An arginine on an exposed loop sits at the centre of the site considered here, on an AprI/Inh family metalloprotease inhibitor from Microvirga. The binder is an antibody Fv, numbered sequentially along each chain rather than by an antibody scheme. All structures and binding effects are model predictions, and experiments might show otherwise.

Target sequence: MISKDDPGPPAPSAGPAHESPPGVFTAPKRASSFAGSWRATDSKGVSCTIHLSSVSSLDLYKASISKCASESLRNVNTWSFSPDRIVLFSRGSEIAQLSGTEASLRGTLGTSGLALTMTR

Starting Fv: VH: EVHLVESGGALVKPGGSLKLSCAASGFPIKTLSMSWVRQTPDKRLEWVATIIGSAGRIYYPDSVKGQFTISRDNAKNTLYLQMSSLKSEDTAMYYCSISDSYVKDYWGQGTSVTVSS VL: DVLMTQTPLSLPVSLGDQASISCKSSQSLVDSDGGTWFEWYLQKPGQSPKLLVYKVSDRASGVPDRFSGSGSGTDFTLKISRVEAEDLGTYYCFQYQLSNQAFGGGTKLEIK

In the starting model, the target's Arg91 forms a salt bridge with light-chain Glu39 and packs against light-chain Trp37 and Tyr96. The heavy chain follows the target from Gly92 to Ile95, and both chains touch its Leu58 and Leu60. Each mutant is built on, and compared with, the best design so far, called the reference.

For light-chain Tyr96→Lys, predicted affinity is lower than that of the reference. The tyrosine packs on the target's Arg91 and hydrogen-bonds to its backbone. Lysine keeps neither contact and brings a positive charge close to the arginine, so lost packing and repulsion probably both contribute.

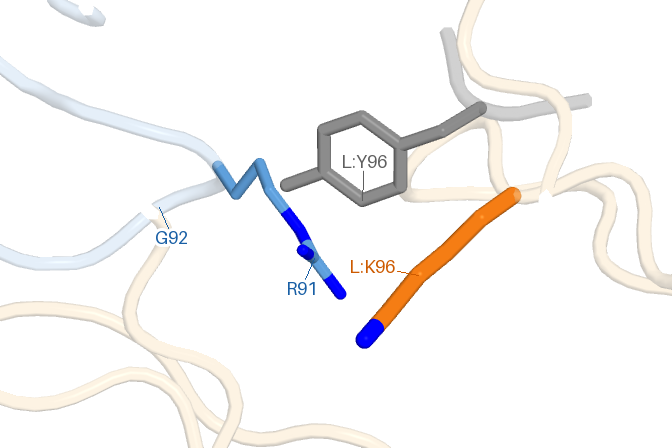
Light-chain Tyr96→Lys beside the target's Arg91 and Gly92, with the old side chain gray, the new one orange and target residues blue. These views use one predicted model apiece and draw its polar contacts as dashes; only those that persist from model to model count as bonds in the text.

The computed verdict on heavy-chain Ser54→His is a loss of affinity. Serine binds the target's Glu94 through both its backbone and its hydroxyl, whereas histidine keeps only the backbone bond. The small hydroxyl appears better placed for this acid than a ring.

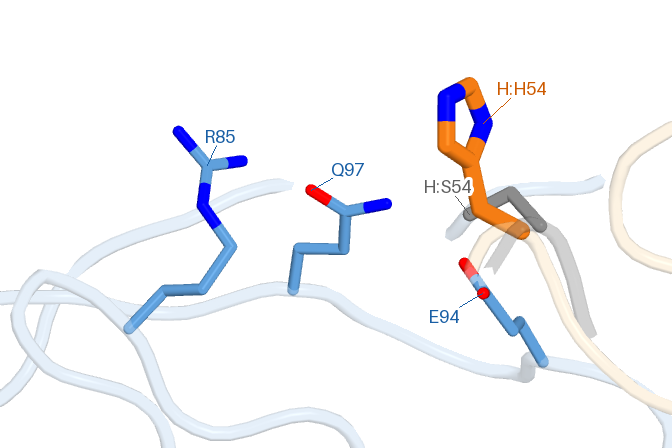
Heavy-chain Ser54→His with the target's Arg85, Glu94 and Gln97.

The light-chain Asp33→Leu mutant looks, in the model, like a better binder than the reference. Aspartate only grazes the target's Ala63 and Ser64, while leucine packs on both and on His51, Ser53 and Lys62. A nonpolar side chain plausibly covers this strand surface at less cost in lost hydration. The mutant becomes the reference.

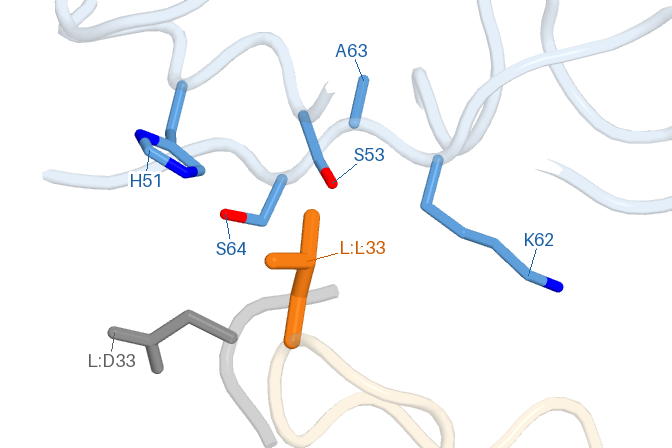
Light-chain Asp33→Leu with the target's His51, Ser53, Lys62, Ala63 and Ser64.

With heavy-chain Gly53→His and light-chain Ser32→Ala, Trp37→His and Tyr54→Thr, predicted affinity is greatly diminished. The new heavy-chain histidine bonds to the target's Glu94, but neighbouring Ser54 loses both of its bonds to that residue. The smaller ring at light-chain position 37 also gives up packing on the target's Asn77. No substitution can be blamed individually.

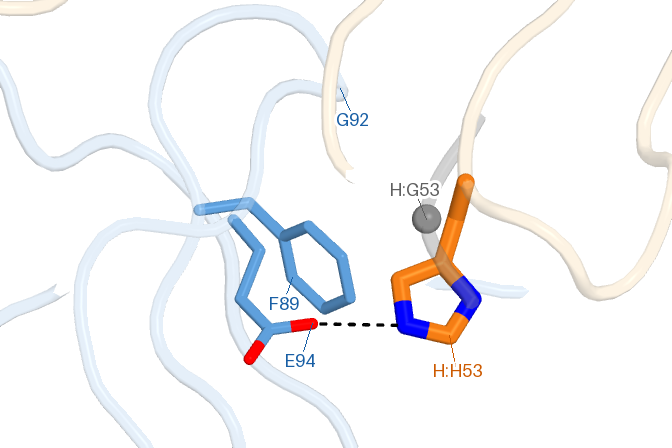
Heavy-chain Gly53→His with the target's Phe89, Gly92 and Glu94.

Binding after heavy-chain Ile52→Leu and Tyr102→Arg, with light-chain Leu33→Val and Asp58→Gly, is expected to be much weaker. The pose shifts, and three of the new side chains cover less of the target: leucine loses Phe89, arginine nearly leaves Thr111, and valine retains only Lys62 and Ser64. New heavy-chain hydrogen bonds to the target's Arg91 and Gly92 apparently do not compensate.

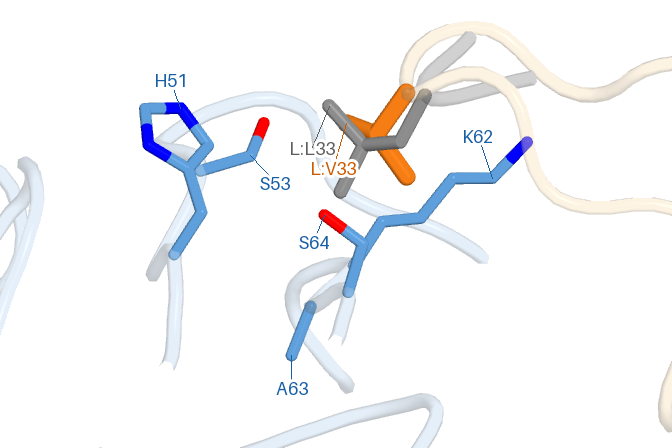
Light-chain Leu33→Val with the target's His51, Ser53, Lys62, Ala63 and Ser64.

For heavy-chain Leu32→Ile, Ser33→Asp, Asp100→Leu and Tyr102→Glu together, predicted affinity is far lower. The model cannot place this mutant with confidence, so its contacts are unknown. In the reference, heavy-chain Ser33 bonds to the backbone of the target's Arg91, and Tyr102 to its Thr111. An acid may suit either place poorly, but this is conjecture.

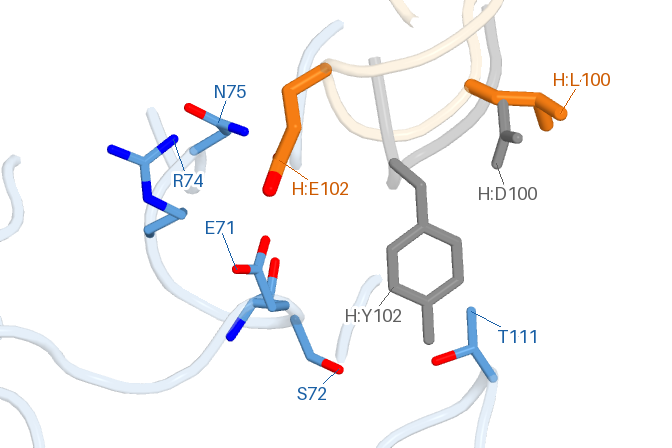
Heavy-chain Tyr102→Glu and Asp100→Leu, laid onto the reference pose, with the target's Glu71, Ser72, Arg74, Asn75 and Thr111.

The prediction for heavy-chain Ser99→Asn is essentially no change in binding. Serine packs on the target's Arg91 and makes a backbone hydrogen bond to its Ser93, while asparagine merely brushes Arg91. The contacts do not explain why this costs so little. The reference keeps its serine.

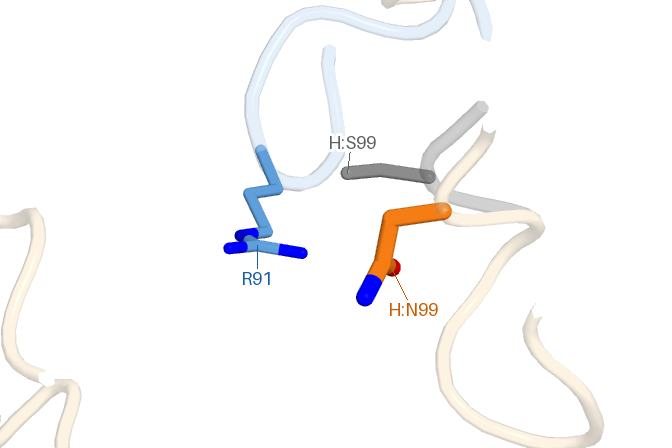
Heavy-chain Ser99→Asn beside the target's Arg91.

The mutant combining heavy-chain Ile52→Leu, Ser54→Asn, Ser99→Trp and Tyr102→Ser is modelled as a worse binder than the reference. Tryptophan adds packing on the target's Ser90, but the other three positions give up Phe89, the backbone bond to Glu94, and Thr111, respectively. These losses may together outweigh the added surface.

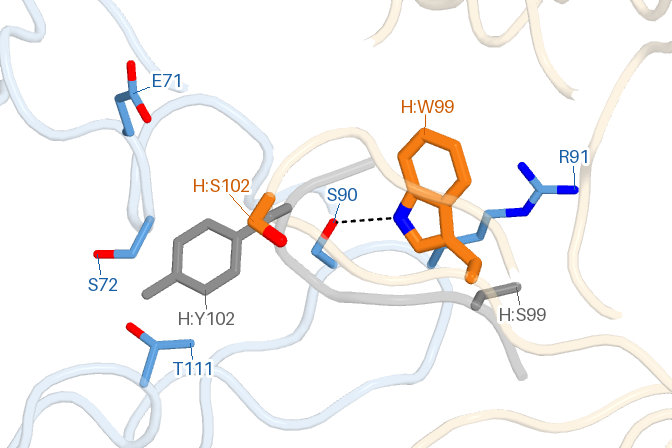
Heavy-chain Ser99→Trp and Tyr102→Ser with the target's Glu71, Ser72, Ser90, Arg91 and Thr111.

With heavy-chain Arg57→Tyr, computed affinity improves on the reference. Arginine packs on the target's Leu60, whereas tyrosine lies against both Leu60 and Asp59. Despite the nearby acid, this partly hydrophobic loop seems to prefer a neutral side chain. The tyrosine is carried forward.

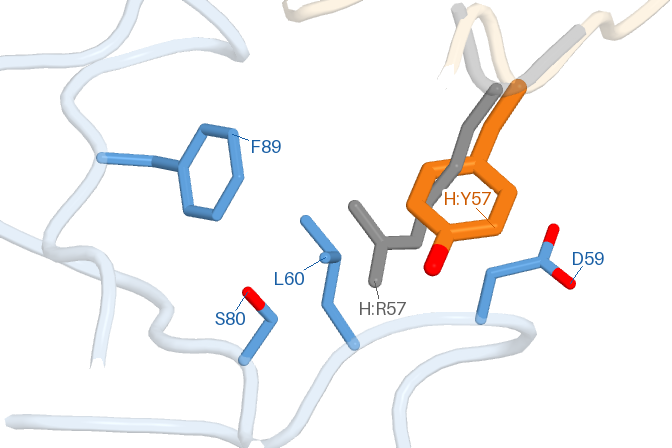
Heavy-chain Arg57→Tyr with the target's Asp59, Leu60, Ser80 and Phe89.

Binding after heavy-chain Ser101→Gln and Tyr102→Leu, with light-chain Asp31→Gln and Ser99→Gly, is predicted to be stronger. Where heavy-chain Ser101 makes only glancing contacts, the longer glutamine bonds to the backbone of the target's Glu94 and packs on Ile95 and Thr111. Heavy-chain Tyr102 has no stable partner in the current reference, but leucine reaches the target's helical Glu71 and Ser72. The two light-chain positions touch little before or after. The contacts point to the heavy-chain pair, although neither is tested alone, and all four substitutions enter the reference.

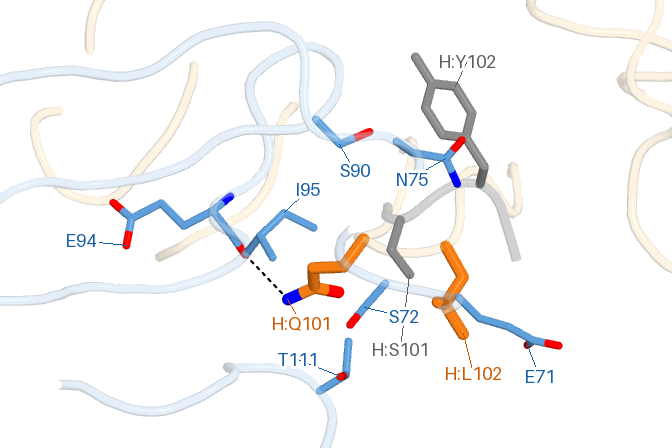
Heavy-chain Ser101→Gln and Tyr102→Leu with the target's Glu71, Ser72, Asn75, Ser90, Glu94, Ile95 and Thr111.

For heavy-chain Ser33→Thr, predicted affinity falls far below that of the reference. Serine bonds to the backbone of the target's Arg91 and packs on Gly92 and Ser93. Threonine bonds to the backbone of all three but loses the packing. Its extra methyl group may crowd a very close fit, though the contacts alone hardly account for so large an effect.

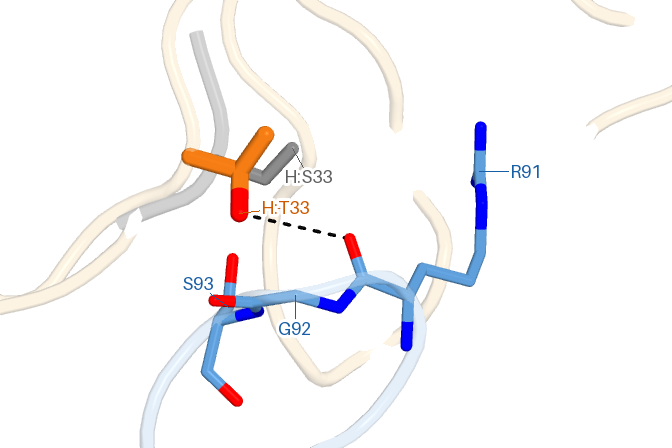
Heavy-chain Ser33→Thr with the target's Arg91, Gly92 and Ser93.

The computed verdict on heavy-chain Tyr59→Leu is a large loss of affinity. Tyrosine packs on the target's Leu58 and Asp59 and hydrogen-bonds to the latter, while leucine retains only Leu58. Farther away, light-chain Tyr96 loses its bond to the target's Arg91 backbone. The ring and its hydroxyl may therefore help to seat the whole Fv.

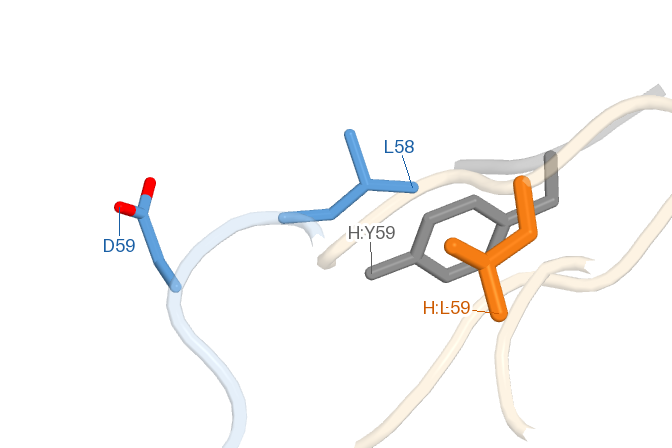
Heavy-chain Tyr59→Leu with the target's Leu58 and Asp59.

The mutant carrying heavy-chain Ser33→Asn and Tyr59→Arg, with light-chain Leu33→Met and Glu39→Leu, looks like a far worse binder in the model. No reliable placement emerges. It alters two heavy-chain positions already found sensitive and removes the acid that pairs with the target's Arg91, and any of these changes might be responsible.

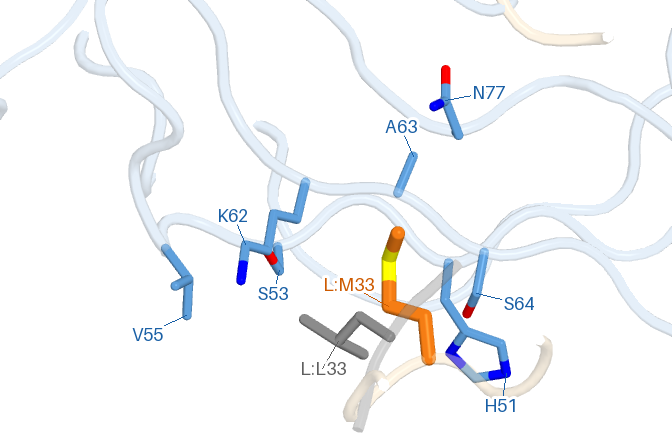
Light-chain Leu33→Met, laid onto the reference pose, with the target's His51, Ser53, Val55, Lys62, Ala63, Ser64 and Asn77.

With heavy-chain Ser99→Gln, predicted affinity is roughly retained. Serine now hydrogen-bonds to the target's Arg91; glutamine packs on it instead and preserves the backbone bond to Ser93. As with asparagine, the position seems to tolerate an amide, and the reference is unchanged.

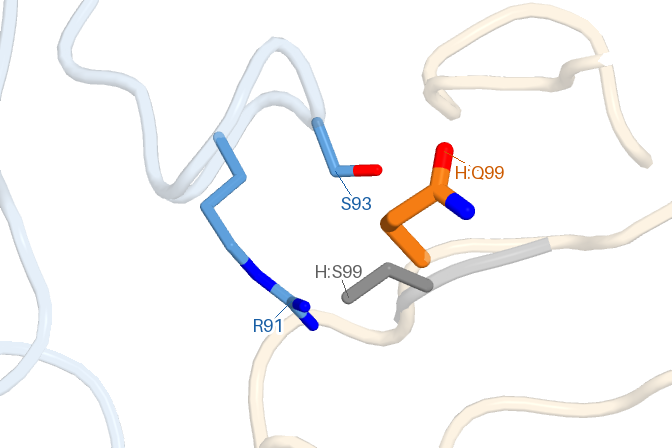
Heavy-chain Ser99→Gln with the target's Arg91 and Ser93.

Binding after heavy-chain Tyr57→Thr is expected to be about the same. Threonine keeps the packing on the target's Asp59 but loses Leu60, while light-chain Leu33 moves from the target's Lys62 to Asn77 and Thr78. An aromatic ring thus seems unnecessary, and the earlier gain may owe more to removing arginine. Tyrosine stays in the reference.

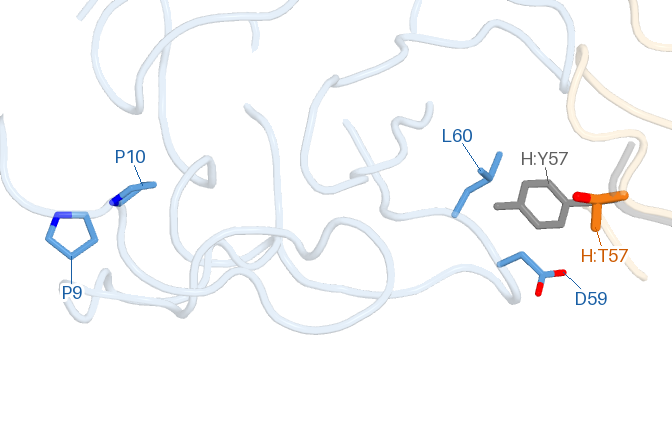
Heavy-chain Tyr57→Thr with the target's Pro9, Pro10, Asp59 and Leu60.

For heavy-chain Tyr57→Arg and Gln101→Gly, with light-chain Ser32→Leu and Val56→Ile, predicted affinity is lower. The restored arginine forms a salt bridge with the target's Asp59, but glycine gives up the glutamine's contacts with Glu94, Ile95 and Thr111 for a backbone bond to Ser90. Heavy-chain Leu102 and Val103 also lose helix contacts. Looser packing by CDR-H3 is a plausible cause, though not an isolated one.

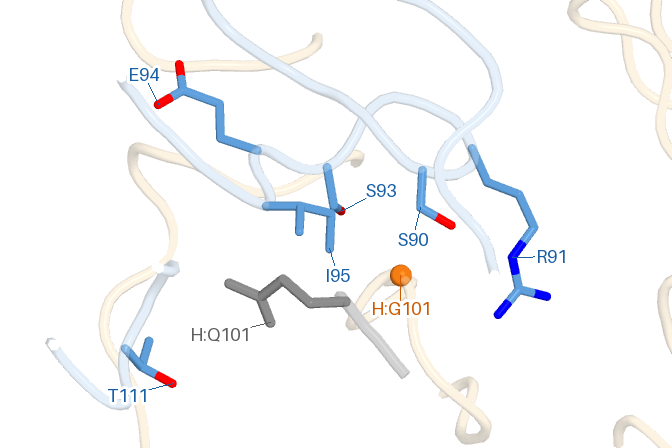
Heavy-chain Gln101→Gly with the target's Ser90, Arg91, Ser93, Glu94, Ile95 and Thr111.

The prediction for heavy-chain Tyr59→Gly, with light-chain Leu33→Asn, Tyr54→Met and Gly99→Asp, is a large loss of binding. The docking is too uncertain to yield contacts. The substitutions remove the side chains that bond to the target's Asp59 and Arg74 and the one that packs on its Lys62. Losing heavy-chain Tyr59 could suffice, given the result with leucine.

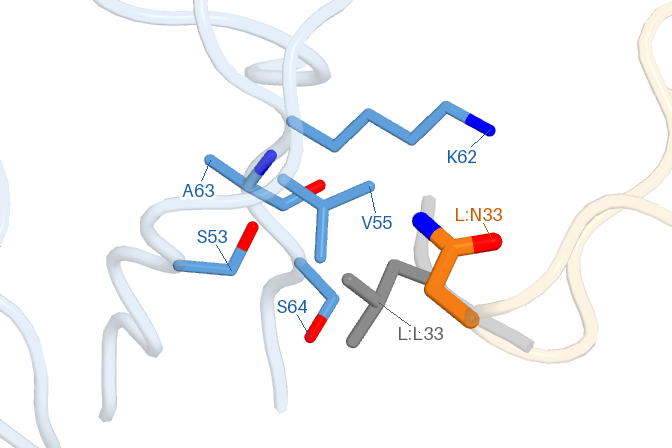
Light-chain Leu33→Asn, laid onto the reference pose, with the target's Ser53, Val55, Lys62, Ala63 and Ser64.

The best design overall carries heavy-chain Arg57→Tyr, Ser101→Gln and Tyr102→Leu, and light-chain Asp31→Gln, Asp33→Leu and Ser99→Gly. It is predicted to bind far better than the starting Fv, and its interface is modelled with confidence.

Final Fv: VH: EVHLVESGGALVKPGGSLKLSCAASGFPIKTLSMSWVRQTPDKRLEWVATIIGSAGYIYYPDSVKGQFTISRDNAKNTLYLQMSSLKSEDTAMYYCSISDQLVKDYWGQGTSVTVSS VL: DVLMTQTPLSLPVSLGDQASISCKSSQSLVQSLGGTWFEWYLQKPGQSPKLLVYKVSDRASGVPDRFSGSGSGTDFTLKISRVEAEDLGTYYCFQYQLGNQAFGGGTKLEIK

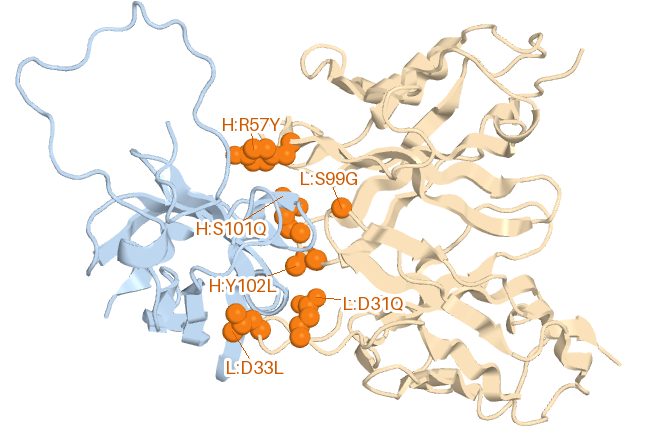
The final complex, with the target pale blue, the binder pale orange and side chains that differ from the start as orange spheres.

The predictions favor a binder that encloses the target's Arg91 with an acid and aromatic rings, here light-chain Glu39, Trp37 and Tyr96. Along the target's Arg91 to Glu94, they favor small hydroxyl side chains, namely serine at heavy-chain positions 33 and 54. The target's Leu58 to Leu60 loop is best met by tyrosine at heavy-chain position 59 and a neutral residue at 57. At the margins, the model prefers leucine at light-chain position 33 and, on joint evidence only, a long polar side chain at heavy-chain 101 beside a nonpolar one at 102. Heavy-chain position 99 accepts serine or an amide.

The predictions argue against a positive charge at light-chain position 96, added bulk at heavy-chain 33 or 54, and loss of the tyrosine at heavy-chain 59. An additional hydrogen bond or salt bridge is not in itself a sign of better predicted binding, particularly when it comes at the expense of close packing.